The target is a rhodanese domain protein from Chlorobiaceae: MSGKPLRRKLIASVLLLSSLSPAASPLHAAASATMAKEETGELDLSATKALFDTQSAFFVDARSEYAYDISHIKGARSLTMSRFDEQFPEFSQNKSAETLIVVYCIGPRCGNARHVAEKLKKNGYKNVKVFSGGLLEWFHAGFPMEG

The starting design is a 94-residue minibinder: MAKTLKIGDVNVITDESQYEKFKEALNDPEAKKEFDEMVELLKSGEYEALKELVKSEFKDYGKEAEVMIYELNGKKVVQVPVDNYDKPNFKIEV

The site has two parts. The binder's helices meet a largely hydrophobic target segment that includes Leu10, Ile11, Val14, Leu15 and Leu17. Its strands and loops cover a second surface around target Tyr66, Ile70, Leu136 and Phe139. All structures here are computed, and every verdict on binding comes from a prediction, not a measurement. Below, target residues are labelled as such; the rest are the binder's.

## Step 1: positions 70 and 82

Tyr70→Phe/Val82→Ser is predicted to impair binding and is dropped. Tyr70 only grazes the target, while Val82 rests against target Leu15. Serine may give up that hydrophobic contact, but the variant cannot be placed reliably enough to tell.

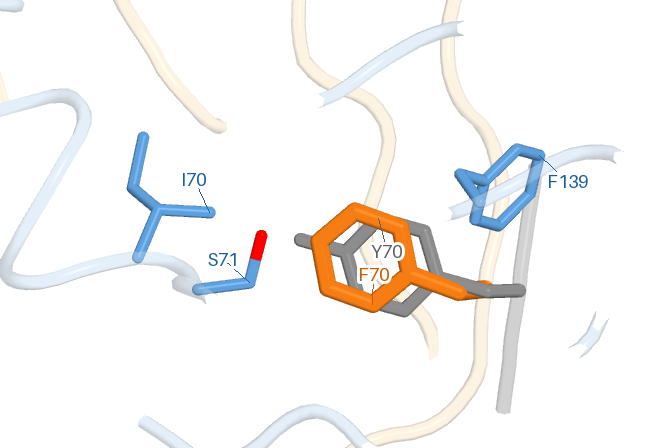
Tyr70→Phe, with the old side chain gray, the new one orange, and target Ile70, Ser71 and Phe139 blue. The close-ups each come from a single predicted structure, whose polar contacts are dashed; the description keeps to bonds found in a majority of the models.

## Step 2: positions 57 and 90

Glu57→Phe/Phe90→Ile ranks lower than the start, which stays. Glu57 hydrogen-bonds to the backbone of target Ile11 and Ala12, something a phenyl ring cannot do. Phe90 covers target Val14 and Leu15. With no dependable model of the new complex, either edit could be responsible.

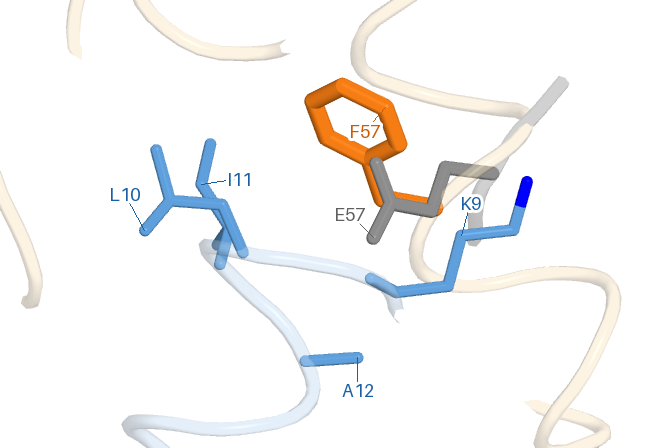
Glu57→Phe beside target Lys9, Leu10, Ile11 and Ala12.

## Step 3: positions 81 and 89

With Pro81→Ile/Asn89→Thr, predicted binding is essentially unchanged, and the pair is not kept. Ile81 makes only a faint new contact, and Thr89 retains the backbone hydrogen bond to target Tyr66. Elsewhere, some packing against target Leu10 and Val14 disappears.

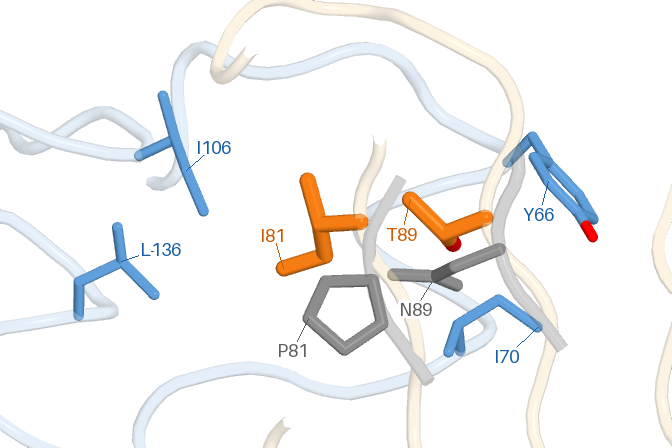
Pro81→Ile/Asn89→Thr with target Tyr66, Ile70, Ile106 and Leu136.

## Step 4: positions 21, 22 and 89

Lys21→Arg/Phe22→Trp/Asn89→Thr is predicted to improve binding and becomes the best design so far. Arg21 keeps lysine's contact with target Leu16 and adds packing and a hydrogen bond to the backbone at target Val14. Trp22 offers a larger ring to the same partners, target Leu10 and Val14, while Thr89 now leans on target Tyr66 and Ile70. Glu57 and Asp60 also gain hydrogen bonds to the target backbone. No single edit can take the credit.

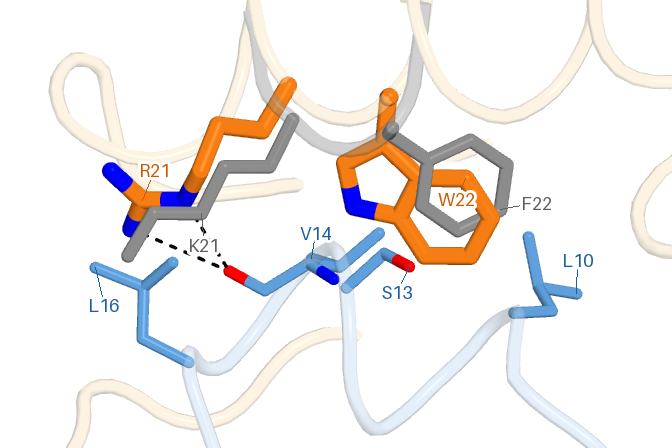
Lys21→Arg/Phe22→Trp with target Leu10, Ser13, Val14 and Leu16.

## Step 5: positions 66 and 79

Glu66→Phe/Gln79→Glu scores far below the best design so far and is discarded. Glu66 hydrogen-bonds to target His140, and Gln79 to target Ser71. Phenylalanine cannot replace the first bond, a possible cause, though the variant's placement is uncertain.

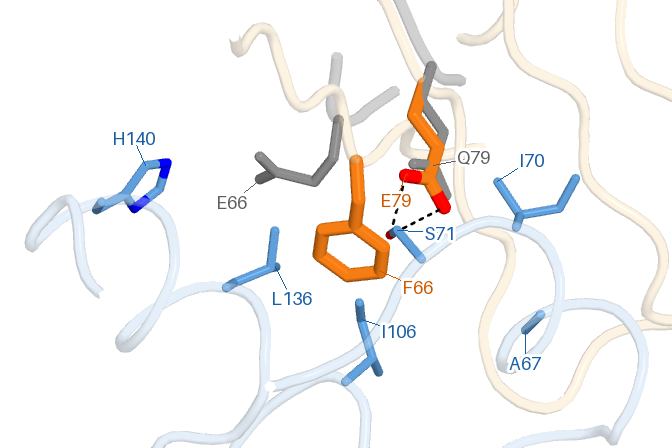
Glu66→Phe/Gln79→Glu near target Ile70, Ser71, Leu136 and His140.

## Step 6: positions 64, 81 and 88

After Glu64→Asp/Pro81→Ile/Pro88→Val, the modelled interaction gets stronger, and all three carry forward. Pro88 lies against target Tyr66, whereas Val88 meets target Leu15. Ile81 just brushes target Leu136, and neither acid at 64 has a lasting contact. Gln18, Lys63 and Val82 also gain contacts with target leucines, suggesting a closer fit around the hydrophobic segment.

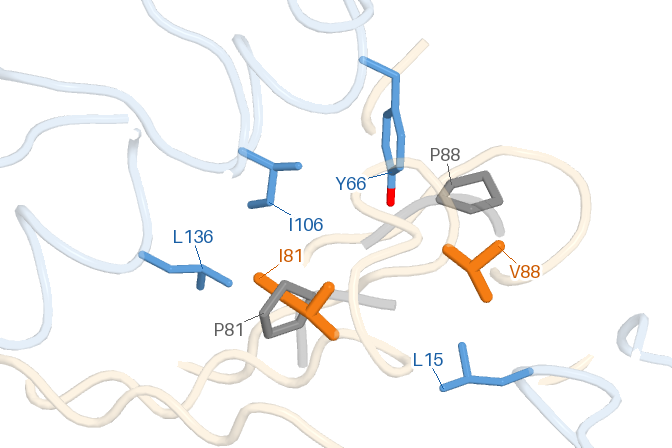
Pro81→Ile/Pro88→Val with target Leu15, Tyr66, Ile106 and Leu136.

## Step 7: positions 25 and 58

Ala25→Met/Phe58→Ile ranks about level and is left out. Methionine reaches target Lys9, Leu10, Ser13 and Val14, well beyond alanine's range. However, Ile58 lacks the ring's contact with target Leu15, which Gln18 also loses. Gains and losses may cancel.

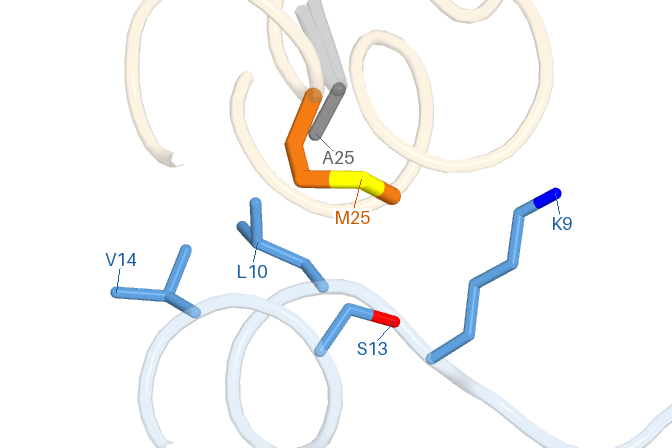
Ala25→Met beside target Lys9, Leu10, Ser13 and Val14.

## Step 8: positions 63, 79 and 82

Lys63→Glu/Gln79→Glu/Val82→Ser leaves predicted binding about the same and is not adopted. Positions 63 and 82 both let go of target Leu20; the contacts do not explain why this is tolerated. Glu79 preserves glutamine's contacts with target Ile70 and Ser71, making Phe66 the likelier problem in step 5.

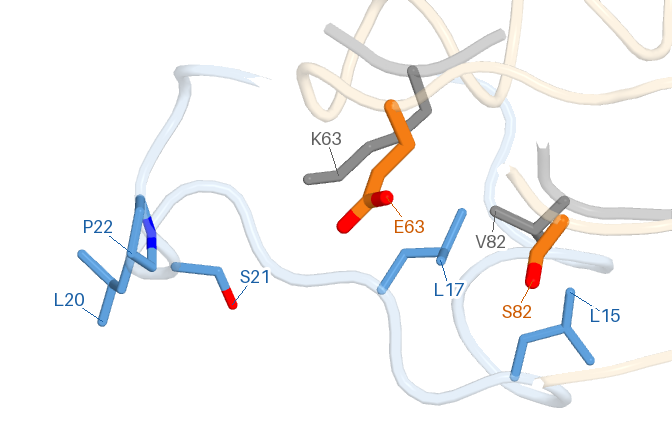
Lys63→Glu/Val82→Ser near target Leu15, Leu17 and Leu20.

## Step 9: positions 18 and 63

With Gln18→Asn/Lys63→Glu, predicted binding is reduced, so neither stays. The shorter Asn18 hardly reaches glutamine's partners, target Val14 and Leu15, and Arg21 loses its bond to the target backbone. Glu63 gives up lysine's packing and its hydrogen bond to target Leu20. Since step 8 tolerates Glu63, suspicion falls mainly on Asn18.

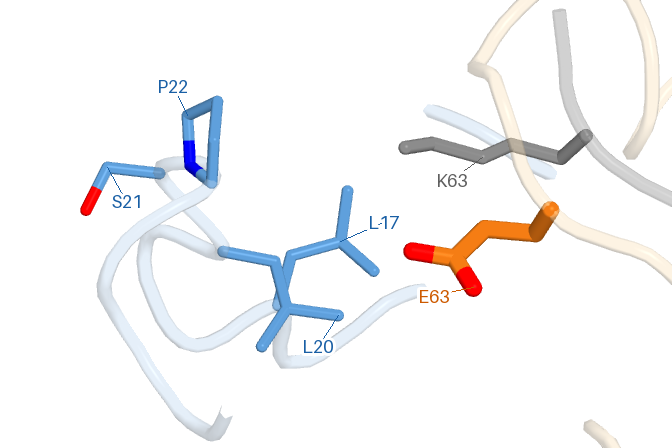
Lys63→Glu with target Leu17, Leu20, Ser21 and Pro22.

## Step 10: positions 1, 15 and 72

Met1→Val/Asp15→Trp/Leu72→Thr ranks much lower and is rejected. Met1 is peripheral, but Asp15 sits against target Tyr66 with a backbone hydrogen bond, and Leu72 contacts target Glu146 and Gly147. Added bulk at 15 or shorter reach at 72 could hurt, though no trustworthy structure confirms either.

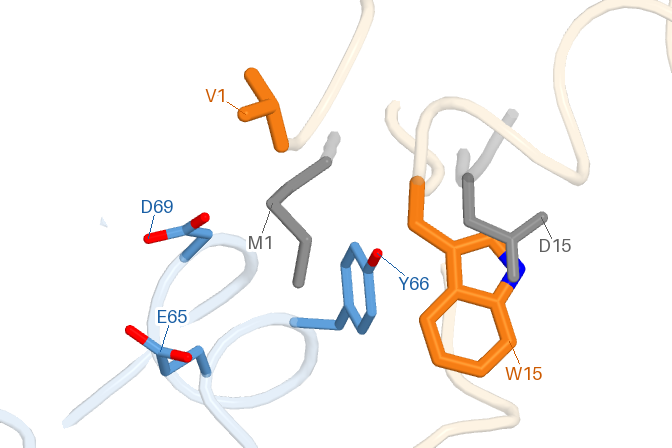
Met1→Val/Asp15→Trp near target Glu65, Tyr66 and Asp69.

## Step 11: positions 57, 70 and 86

Glu57→Phe/Tyr70→Phe/Asp86→Glu is predicted to impair binding severely and is set aside. Phe57 forfeits glutamate's hydrogen bonds to the backbone of target Lys9 through Ala12, and the binder shifts. Glu86 has looser contact than aspartate with target Arg63 and Ile106, while Phe70 stays on target Phe139. Losing the backbone anchor is a plausible cause, consistent with step 2.

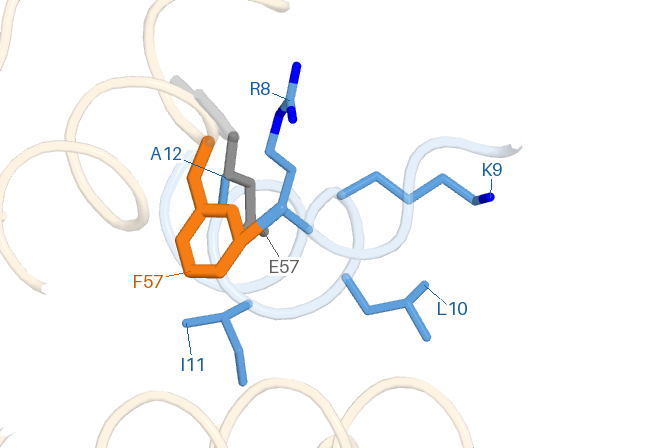
Glu57→Phe alongside target Arg8 through Ala12.

## Step 12: positions 53, 72 and 86

Leu53→Trp/Leu72→Tyr/Asp86→Ile makes the modelled interaction far weaker and is dropped. Beforehand, Leu53 meets target Arg8, Leu72 meets target Glu146 and Gly147, and Asp86 meets target Arg63 and Ile106. Larger rings may crowd the interface, and Ile86 removes an acid beside an arginine, but the new geometry is unresolved.

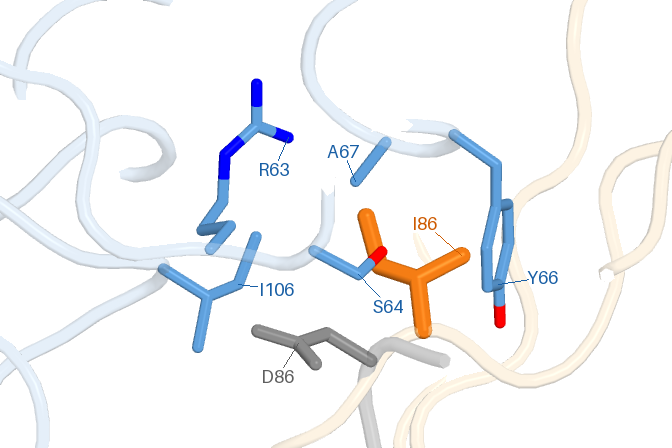
Asp86→Ile near target Arg63, Ser64 and Ile106.

## Step 13: positions 38 and 70

Met38→Ile/Tyr70→Phe scores above the best design so far and replaces it. Ile38 touches target Ile11 more lightly than methionine does, and Phe70 keeps the aromatic contact with target Phe139. Shedding a hydroxyl may suit that nonpolar neighbour, but the contacts do not account for the gain.

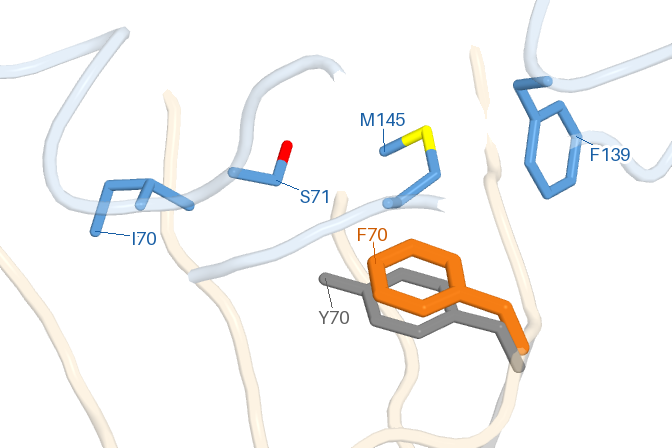
Tyr70→Phe with target Ile70, Ser71, Phe139 and Met145.

## Step 14: positions 18 and 82

With Gln18→Asn/Val82→Ser, predicted binding is sharply reduced, and the pair is discarded. Asn18 again pulls back from target Val14. Val82 by now contacts target Leu15, Leu17 and Leu20, and serine holds none of them. Valine's broader role here may explain the contrast with step 8, though Asn18 could also be responsible.

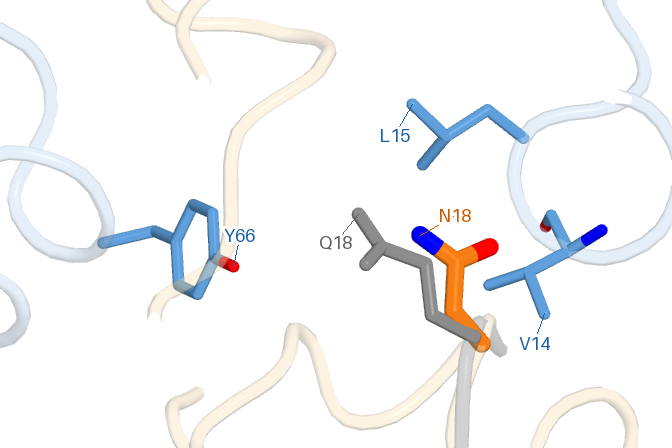
Gln18→Asn beside target Val14, Leu15 and Tyr66.

## Step 15: positions 2 and 87

Ala2→Leu/Lys87→Tyr ranks higher and is kept. Alanine contacts only target Tyr66; leucine extends to target Asp69 and Ile70. Tyr87 merely skims target Ser64 and Tyr66, where lysine rests on the former. The added nonpolar coverage at 2 seems the likelier contributor, even though Ile13 and Lys63 lose some packing.

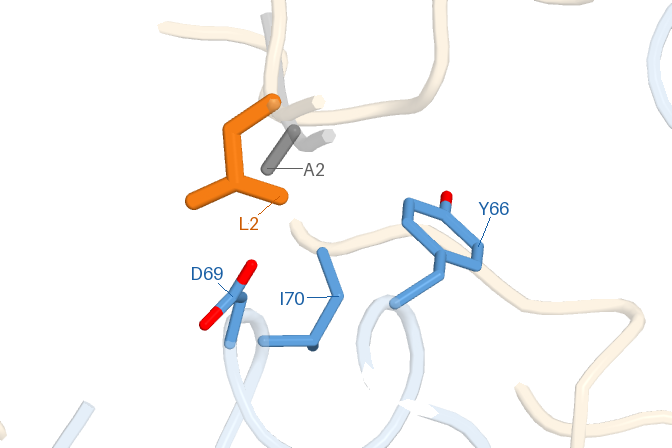
Ala2→Leu with target Tyr66, Asp69 and Ile70.

## The resulting design

The best design overall comes from step 15: MLKTLKIGDVNVITDESQYERWKEALNDPEAKKEFDEIVELLKSGEYEALKELVKSEFKDYGKDAEVMIFELNGKKVVQVIVDNYDYVTFKIEV

It carries the edits of steps 4, 6, 13 and 15, ranks far above the start, and has a confidently predicted interface.

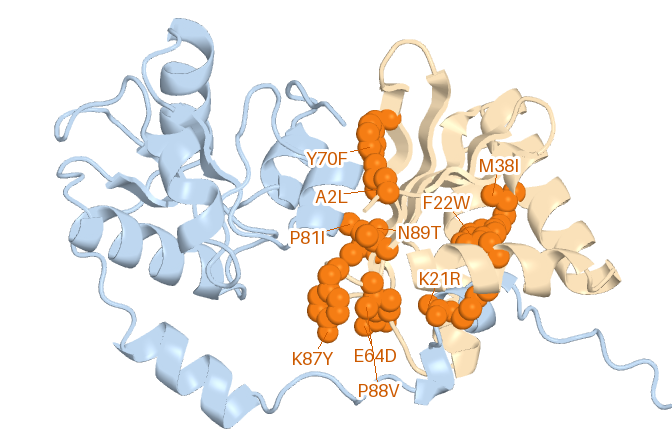
The final complex, with the target pale blue, the binder pale orange and side chains that differ from the start as orange spheres.

The predictions favor nonpolar side chains around the target's Leu10 to Leu20 segment: aromatic Trp22, Phe58 and Phe90, and compact Val82 and Val88. They also favor long polar residues beside it, with Glu57 and Arg21 bonding to its backbone and Gln18 reaching its side chains. On the second surface, they favor hydrophobic Leu2 over target Tyr66 and Ile70, and Phe70 against target Phe139, supported by hydrogen bonds from Asp15, Gln79, Thr89 and Lys91.

The predictions argue most consistently against phenylalanine at 57 and asparagine at 18, while serine at 82 is risky. Replacing Asp15, Glu66, Leu72 or Asp86 also accompanies large predicted losses, although always alongside other edits.